User: The target is a bacterial 4-vinyl reductase (4VR) domain-containing protein: MEESGHTPPSPSTPPAQRLIEVTGEVILAILESTRTLGDEGLKILGRHRITAPAAGQWYPLPSLLEAFAELEGSMTNTTLFTIGHKIHRNAKLPAQSYDDFVKALEGIDEAYHLNHRGGEIGHYSFERVAAKHIEMTSTSLYPCEFDRGVVAGFSTIARPADIETLRVYHDRNSPCRRLGGPFCLYHVAW

The starting design is a 64-residue minibinder: RSAKELRFMKDFMEWNMEDLTPKEREKFRKLLAEYVKKYGDNITMEEFEKFVEKAMKEIEKARR

This is the structural model for those sequences.
């Protein structure tokens, strides 16, 4: 009951979500991204029963989401964004040949699915709506600011030097997942 | 330090400032000026990320 928080899962947790797992590579990326917080990342993961994360292993997604909920309640949105921004450095990626940042952005959904198994996890969409404007949506199981961080991080992969600034911002006119909407919409513009 | 690293620092700062009001942006710039004056030119990306997190926390607390 109070020892695990989700053993058994709460009534609000979908039953199929209980079987979903995430790669140890994602867990390790999160630890690297929280290094500026000392051991807080490891302590939070440990409170949610992720105690010895390792590459090549799989971990319960509900445990990770509980850890993110604790981070969201105890830290700033910048912390969640920073974790997302760095995820591509250690997570499994489907190819080594992202030869420009637009291809990297288009590949987020595949990378997302590569690092999860055992159920439905939502998706990232990609639409180039103008020459210098991409719209991306997320129906992922992760917090909105983490997802914005993921988009920002992938936007740095093979980005041309002549693009000095690139904005990544959450749309204000669409329903947000926190407000009960079906997705979050992110804009990438340069 | 490389031009690529400086671009990432600028991007990271701007991404976190996206939702700030003009008054909040001015407060962020003042905090940044103080930080650079105190710690100089050899700030690592990790140190800069920590500064941004602290500055955003201070700005968020002032939103009363």
């Amino acid at each position: 009951m109070e020892e695990s928080g989700h053993t058994p899962p709460s009534p609000s947790t979908p039953p199929a979500q209980r079987l979903i797992e995430v790669t140890g590579e994602v867990i390790l990326a999160i630890l690297e991204s929280t290094r500026t917080l000392g051991d807080e990342g490891l302590k939070i993961l440990g409170r949610h029963r992720i105690t010895a994360p390792a590459a090549g292993q799989w971990y319960p997604l509900p445990s990770l989401l509980e850890a993110f909920a604790e981070l969201e309640g105890s830290m700033t949105n910048t912390t969640l964004f920073t974790i997302g921004h760095k995820i591509h450095r250690n997570a499994k990626l489907p190819a080594q040949s992202y030869d420009d940042f637009v291809k990297a952005l288009e590949g987020i959904d595949e990378a997302y699915h590569l690092n999860h198994r055992g159920g439905e996890i939502g998706h990232y969409s990609f639409e180039r709506v103008a020459a210098k404007h991409i719209e991306m949506t997320s129906t992922s199981l992760y917090p909105c600011e983490f997802d914005r961080g993921v988009v920002a991080g992938f936007s740095t992969i093979a980005r041309p030097a002549d693009i000095e600034t690139l904005r990544v911002y959450h749309d204000r006119n669409s329903p947000c997942r926190r407000l009960g909407g079906p997705f979050c919409l992110y804009h990438v513009a340069w | 330090r490389s031009a690529k690293e400086l671009r990432f620092m600028k991007d990271f700062m701007e991404w976190n400032m996206e939702d700030l009001t003009p008054k909040e942006r001015e407060k962020f710039r003042k905090l940044l000026a103080e930080y650079v004056k105190k710690y100089g030119d050899n700030i690592t990306m990790e140190e800069f990320e920590k500064f941004v997190e602290k500055a955003m926390k201070e700005i968020e607390k002032a939103r009363r």

Where do they meet?

Advisor: Every structure and binding outcome here is a computed prediction, not a measurement. The binder's first helix lies across target Phe81, His85 and Ala152 and the stretch from Arg159 to Tyr169. Its third helix faces target Thr36, Thr76, Thr78, Thr82 and Lys86. Each mutant carries swaps in the binder and is compared with the incumbent, the best design so far.

User: With F12S+E53H, does the binder hold the target any differently?

Advisor: Yes, its predicted hold is far weaker. In the incumbent, binder Phe12 rests against target Phe81 and Thr82, and binder Glu53 hydrogen-bonds to Thr82. The mutant has no reliable placement, so its contacts are unknown, but trading an aromatic ring for serine plausibly leaves a gap.

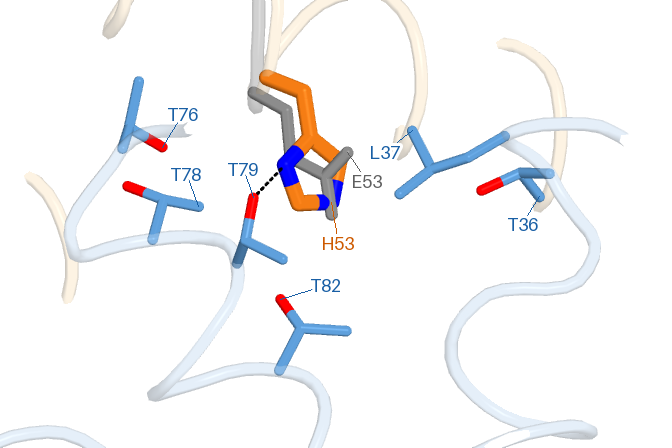
E53H near target Thr78 and Thr82, with the old side chain gray, the new one orange and target residues blue. Only one of the repeated predictions is pictured each time, with dashes for its possible hydrogen bonds; the description keeps to bonds found in a majority of the models.

User: What's the likely effect of R7E+K10S?

Advisor: Likely a large loss in binding. Binder Arg7 hydrogen-bonds to the backbone of target Pro160 and Ile163, while binder Lys10 only grazes target Thr165. Glutamate cannot donate those bonds, but with no dependable model of the complex, the cause stays open.

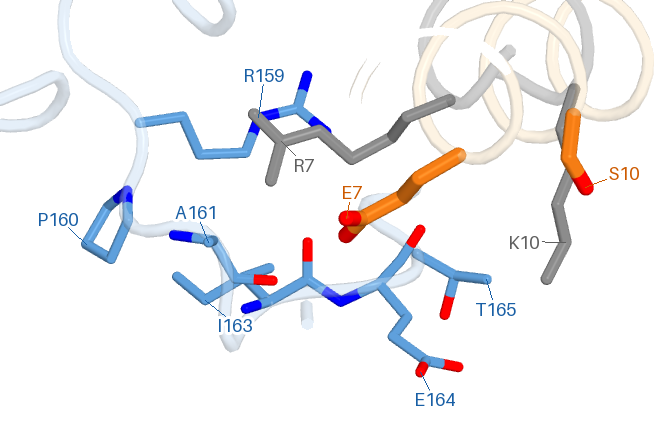
R7E+K10S overlaid on the incumbent's pose, near target Arg159, Pro160, Ile163 and Thr165.

User: Does D11Q+E18P weaken or strengthen binding?

Advisor: It is predicted to weaken it greatly. Binder Asp11 and Glu18 form salt bridges with target Arg159 and Arg167, respectively. The mutant, whose position is uncertain, removes both charges, and proline may also distort the helix.

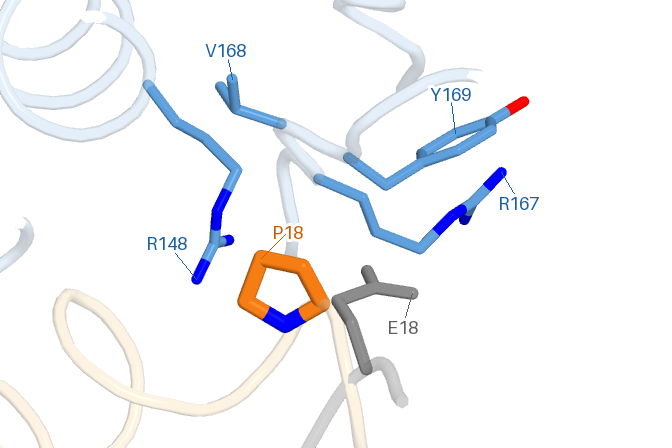
E18P near target Arg148, Arg167 and Tyr169.

User: Does E53I+E60K give the target a stronger partner?

Advisor: No, an equivalent one is predicted. Binder Ile53 gives up glutamate's hydrogen bond but nestles against target Thr78 and Thr82, whose methyl groups may compensate. Binder Glu60 only brushes target Thr76, and Lys60 finds no lasting contact. The starting design stays.

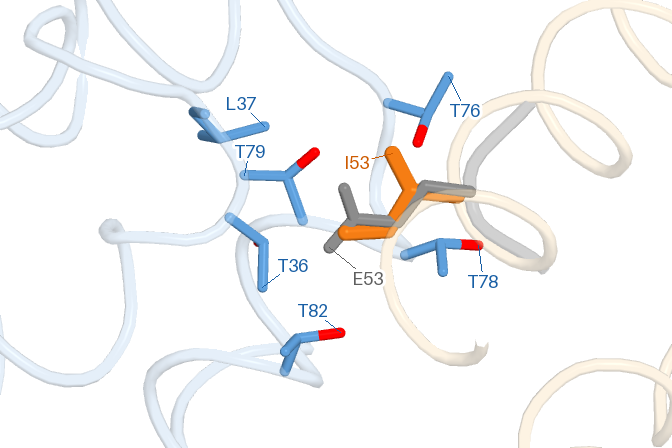
E53I near target Thr78, Thr79 and Thr82.

User: Does N16S+K57H change the binder's hold?

Advisor: Yes, it loses hold in the prediction. Binder Asn16 hydrogen-bonds to target Thr78, which the shorter serine hardly reaches. Binder His57 meets target Thr76 just as lysine does. That points toward position 16, though other contacts shift too.

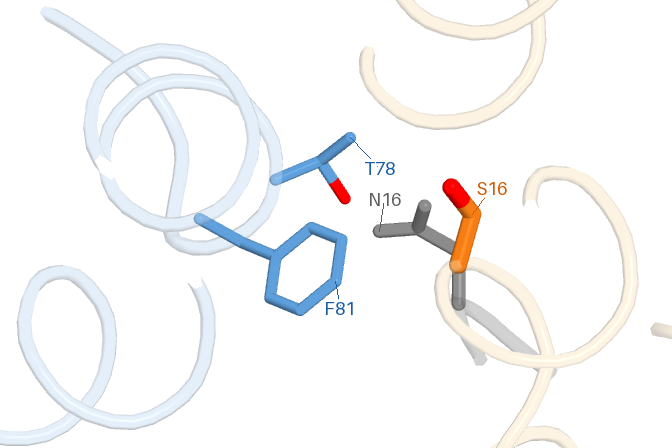
N16S beside target Thr78 and Phe81.

User: What should we expect from F12W+E53N?

Advisor: Likely much weaker binding. Binder Trp12 lies against target Thr78 instead of Phe81 and Thr82, and binder Asn53 loses the hydrogen bond to Thr82. Binder Asn16 also leaves Thr78 for target Arg148. The larger ring may be crowding this part of the interface.

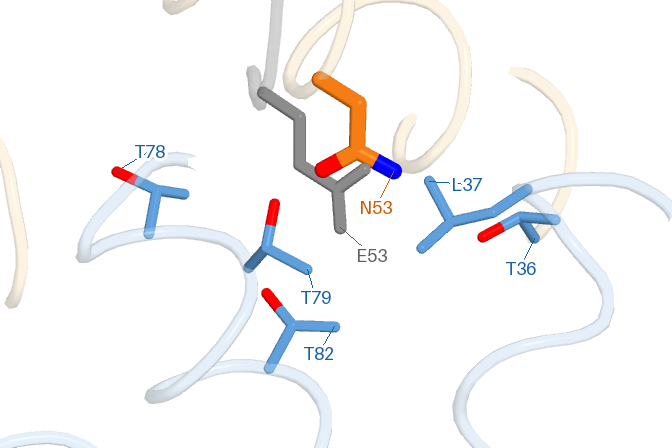
E53N near target Thr36, Leu37, Thr78 and Thr79.

User: Is binding weakened or strengthened by N16K+M56Y?

Advisor: Greatly weakened, by prediction. Binder Asn16 and Met56 both touch target Thr78. The mutant cannot be placed with confidence; perhaps a long lysine and a bulky tyrosine cannot share that space.

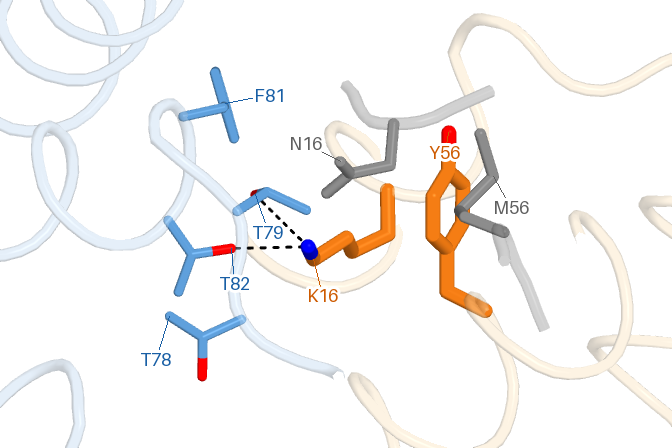
N16K+M56Y around target Thr78, Thr79, Phe81 and Thr82.

User: Would E49M+E53I make a stronger partner than the incumbent?

Advisor: Yes, a stronger one is predicted, and it becomes the incumbent. Binder Met49 lies against target Lys86 in place of glutamate's salt bridge, and binder Glu46 takes over that charge pairing. Binder Ile53 again meets target Thr78 and Thr82. The gain may come from adding nonpolar contact while keeping Lys86 paired. E53I brought no gain alongside E60K, which hints at Met49, but neither swap appears alone.

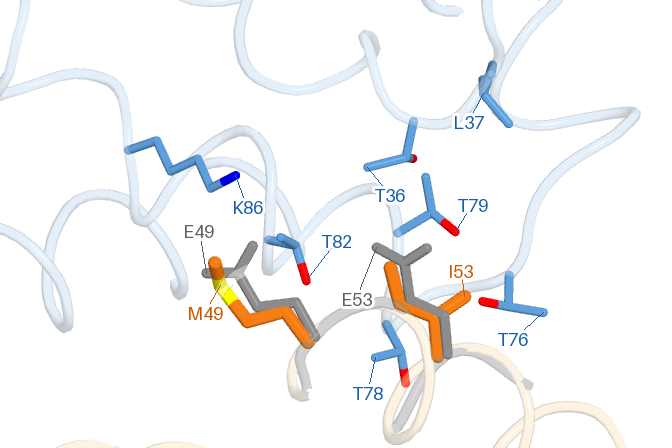
E49M+E53I near target Thr78, Thr82 and Lys86.

User: With V52I+I53Y on that design, is the hold any different?

Advisor: Yes, it is modelled as far weaker. Binder residue 52 skims target Thr78 either way. Binder Tyr53 keeps Thr78 but exchanges Thr82 for target Leu37, and the bridge from binder Glu46 to target Lys86 disappears. Tyrosine may be too large here.

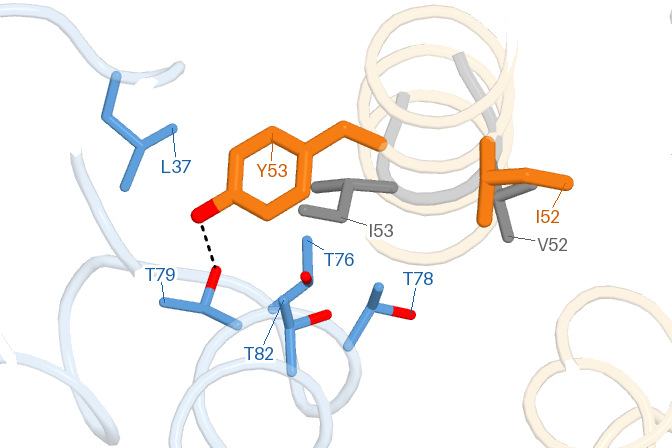
V52I+I53Y near target Leu37, Thr78 and Thr82.

User: What is F12P+V52S likely to do?

Advisor: A steep loss in binding is predicted, with no trustworthy arrangement of the pair. Proline removes the binder ring that meets target Phe81 and Thr82, and may kink the first helix. Binder Val52 has little target contact, but serine could loosen the binder's own fold.

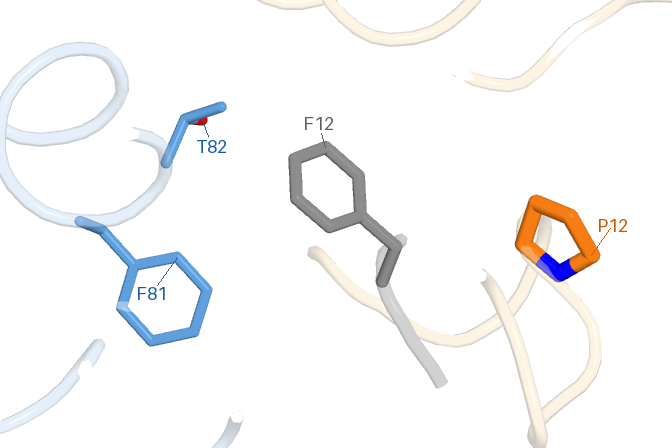
F12P overlaid on the incumbent's pose, beside target Phe81 and Thr82.

User: Does R7K+N16T strengthen or weaken binding?

Advisor: It weakens predicted binding sharply. Binder Lys7 still hydrogen-bonds to the target backbone, at Ala161 and Ile163, but loses arginine's contact with Arg159 and Glu164. Binder Thr16 loses asparagine's bond to target Thr78 and its contact with Phe81. As with serine, the side chain may be too short.

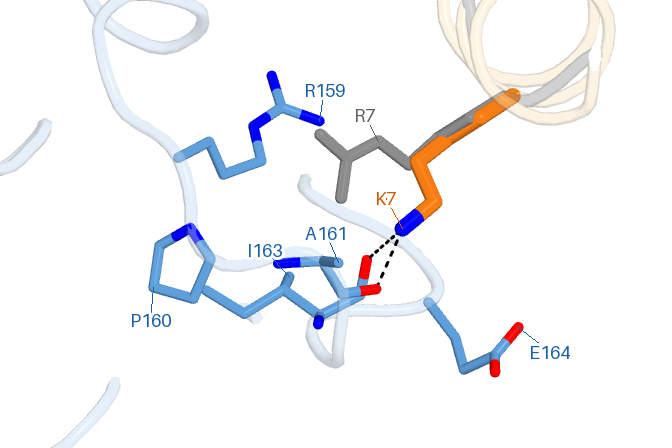
R7K near target Pro160, Ala161 and Ile163.

User: Does the target get a stronger partner from F12S+W15Q?

Advisor: No, a far weaker one is expected. Binder Trp15 fills a pocket lined by target Phe81, His85, Ala152, Arg167 and Val168, with binder Phe12 alongside. The mutant's placement is unresolved, but making both residues polar probably strips away central hydrophobic contact.

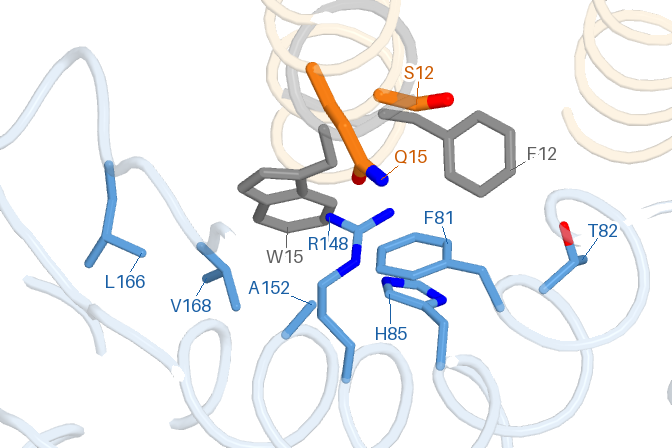
F12S+W15Q overlaid on the incumbent's pose, near target Phe81, His85, Ala152 and Val168.

User: Does the binder hold on differently with R7I+W15M?

Advisor: Yes, it is predicted to hold on better, making this the new incumbent. Binder Met15 loses tryptophan's hydrogen bond to the target Leu166 backbone, yet fits against Phe81, Ala152, Leu166, Arg167 and Val168. Binder Ile7 leans on target Glu164, giving up arginine's backbone bonds but removing a positive charge beside target Arg159. Binder Lys4 now bonds to that residue's backbone, and binder Phe8 settles against it and target Thr156. Less repulsion and a flexible pocket filler could both help; their shares cannot be separated.

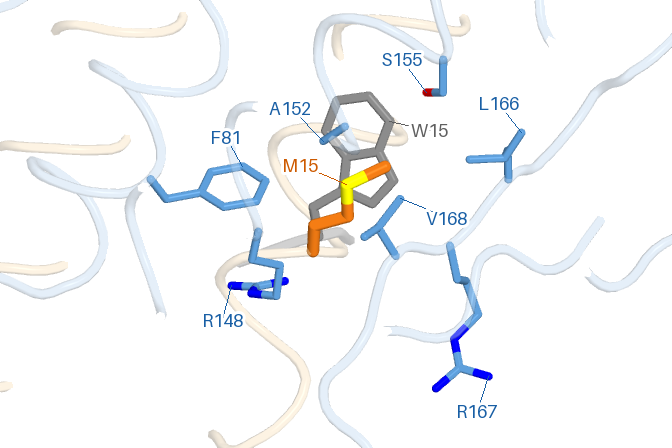
W15M among target Phe81, Ala152, Leu166, Arg167 and Val168.

User: What's the likely result of adding I7F+E60K?

Advisor: Likely a major loss in binding, and the complex is too uncertain to read. In the incumbent, binder Ile7 touches target Glu164, and binder Glu60 now rests on target Thr76. Phenylalanine may be too broad for its spot. E60K was tolerated earlier, though in a different background.

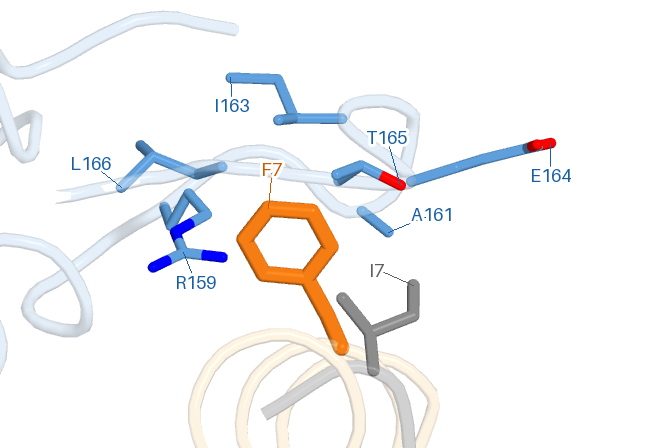
I7F overlaid on the incumbent's pose, near target Arg159, Ile163 and Glu164.

User: Does D11E+E46D weaken binding or strengthen it?

Advisor: Neither; predicted binding is steady. Binder Glu11 keeps the salt bridge to target Arg159 and the bond to the Leu166 backbone. Binder Asp46 leaves target Thr36 and bridges to Lys86 and Arg89, but sits near the like-charged target Glu32. Keeping the charges seems to preserve what matters. The incumbent stays.

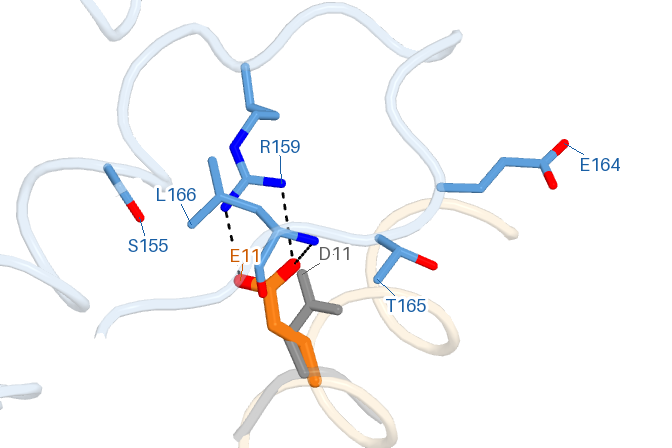
D11E near target Arg159, Thr165 and Leu166.

User: Is the F8H+E60K mutant a stronger partner?

Advisor: No, a much weaker one, as modelled. Binder Phe8 covers target Thr156 and Arg159, and a smaller, more polar histidine may do that poorly. No convincing bound position emerges, and changing binder Glu60 at target Thr76 could contribute.

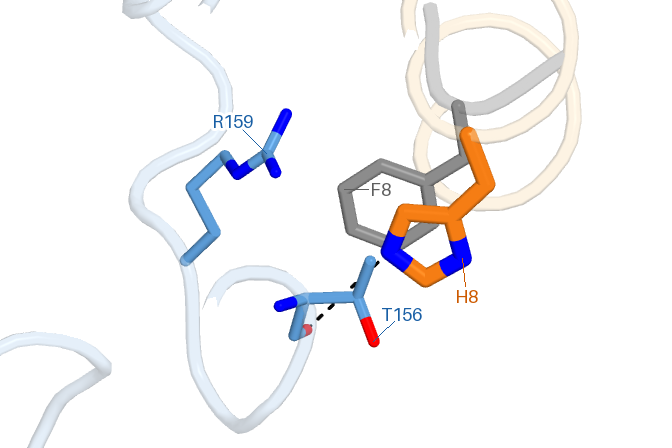
F8H beside target Thr156 and Arg159.

User: Does F8Y+F12I alter the hold?

Advisor: Yes, the computed hold drops heavily, leaving the mutant's contacts uncertain. Tyrosine adds a hydroxyl to the binder ring facing target Thr156 and Arg159, while isoleucine removes the ring facing target Phe81, Thr82 and His85. Either could spoil a close fit.

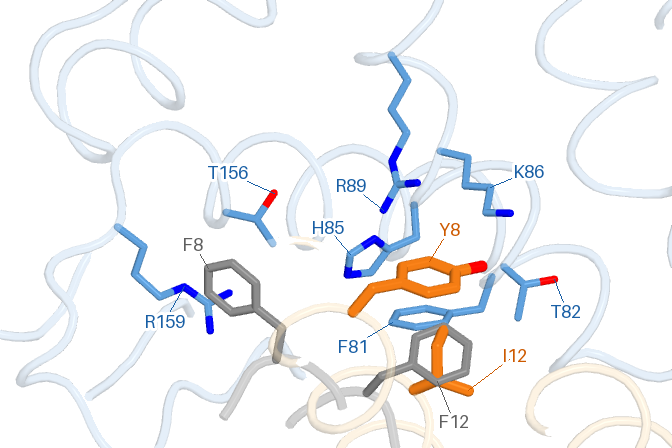
F8Y+F12I near target Phe81, Thr82, His85, Thr156 and Arg159.

User: What effect is K4T+D19E likely to have?

Advisor: Likely no real change in binding. Binder Thr4 loses lysine's bond to the target Arg159 backbone and only brushes target Ala161. Binder Glu19 loses aspartate's salt bridge to target Arg172. These peripheral contacts appear dispensable, and the incumbent remains.

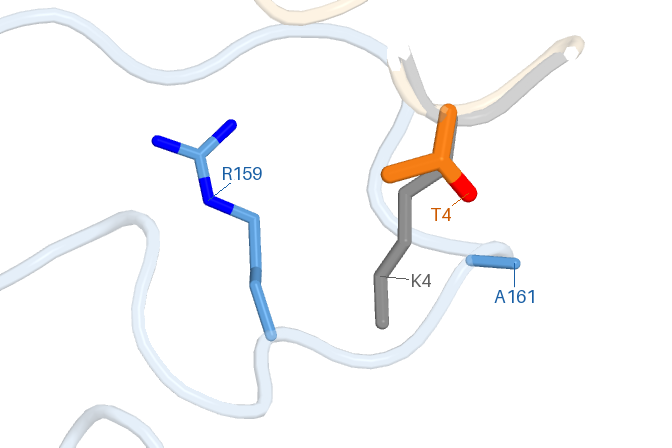
K4T near target Arg159 and Ala161.

User: Which design is best overall?

Advisor: The one carrying R7I+W15M+E49M+E53I, which has a confidently modelled interface and is predicted to bind far better than the start: RSAKELIFMKDFMEMNMEDLTPKEREKFRKLLAEYVKKYGDNITMEEFMKFVIKAMKEIEKARR

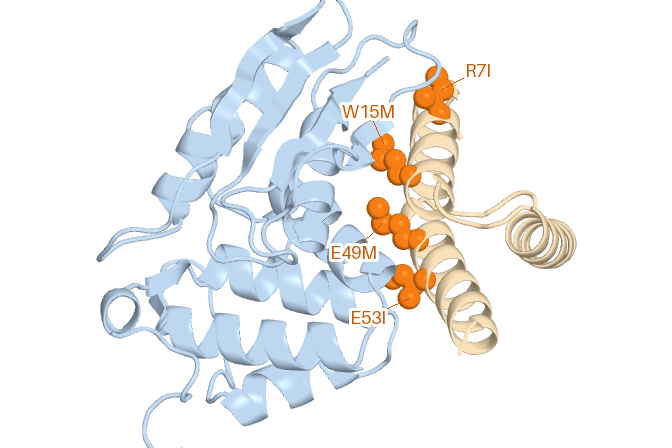
The final complex, with the target pale blue, the binder pale orange and side chains that differ from the start as orange spheres.

User: So what does this target want from a binder?

Advisor: The predictions favor a closely fitted hydrophobic center, though paired swaps make each position's role an inference. On the first helix, that means binder Phe8 against target Thr156 and Arg159, binder Phe12 against target Phe81, Thr82 and His85, and binder Met15 in the pocket by target Ala152 and Val168. On the third helix, they favor binder Met49 and Ile53 over glutamates along target Thr78, Thr82 and Lys86.

Around that center, they favor isoleucine at binder position 7, asparagine at 16 to bond with target Thr78, and acidic side chains at 11, 18 and 46 facing target Arg159, Arg167 and Lys86. Aspartate or glutamate serves at 11 and 46, and binder positions 4 and 19 look forgiving.

They disfavor replacing either phenylalanine or Asn16, putting glutamine at 15, adding aromatic bulk at 7, 53 or 56, and placing proline in the first helix.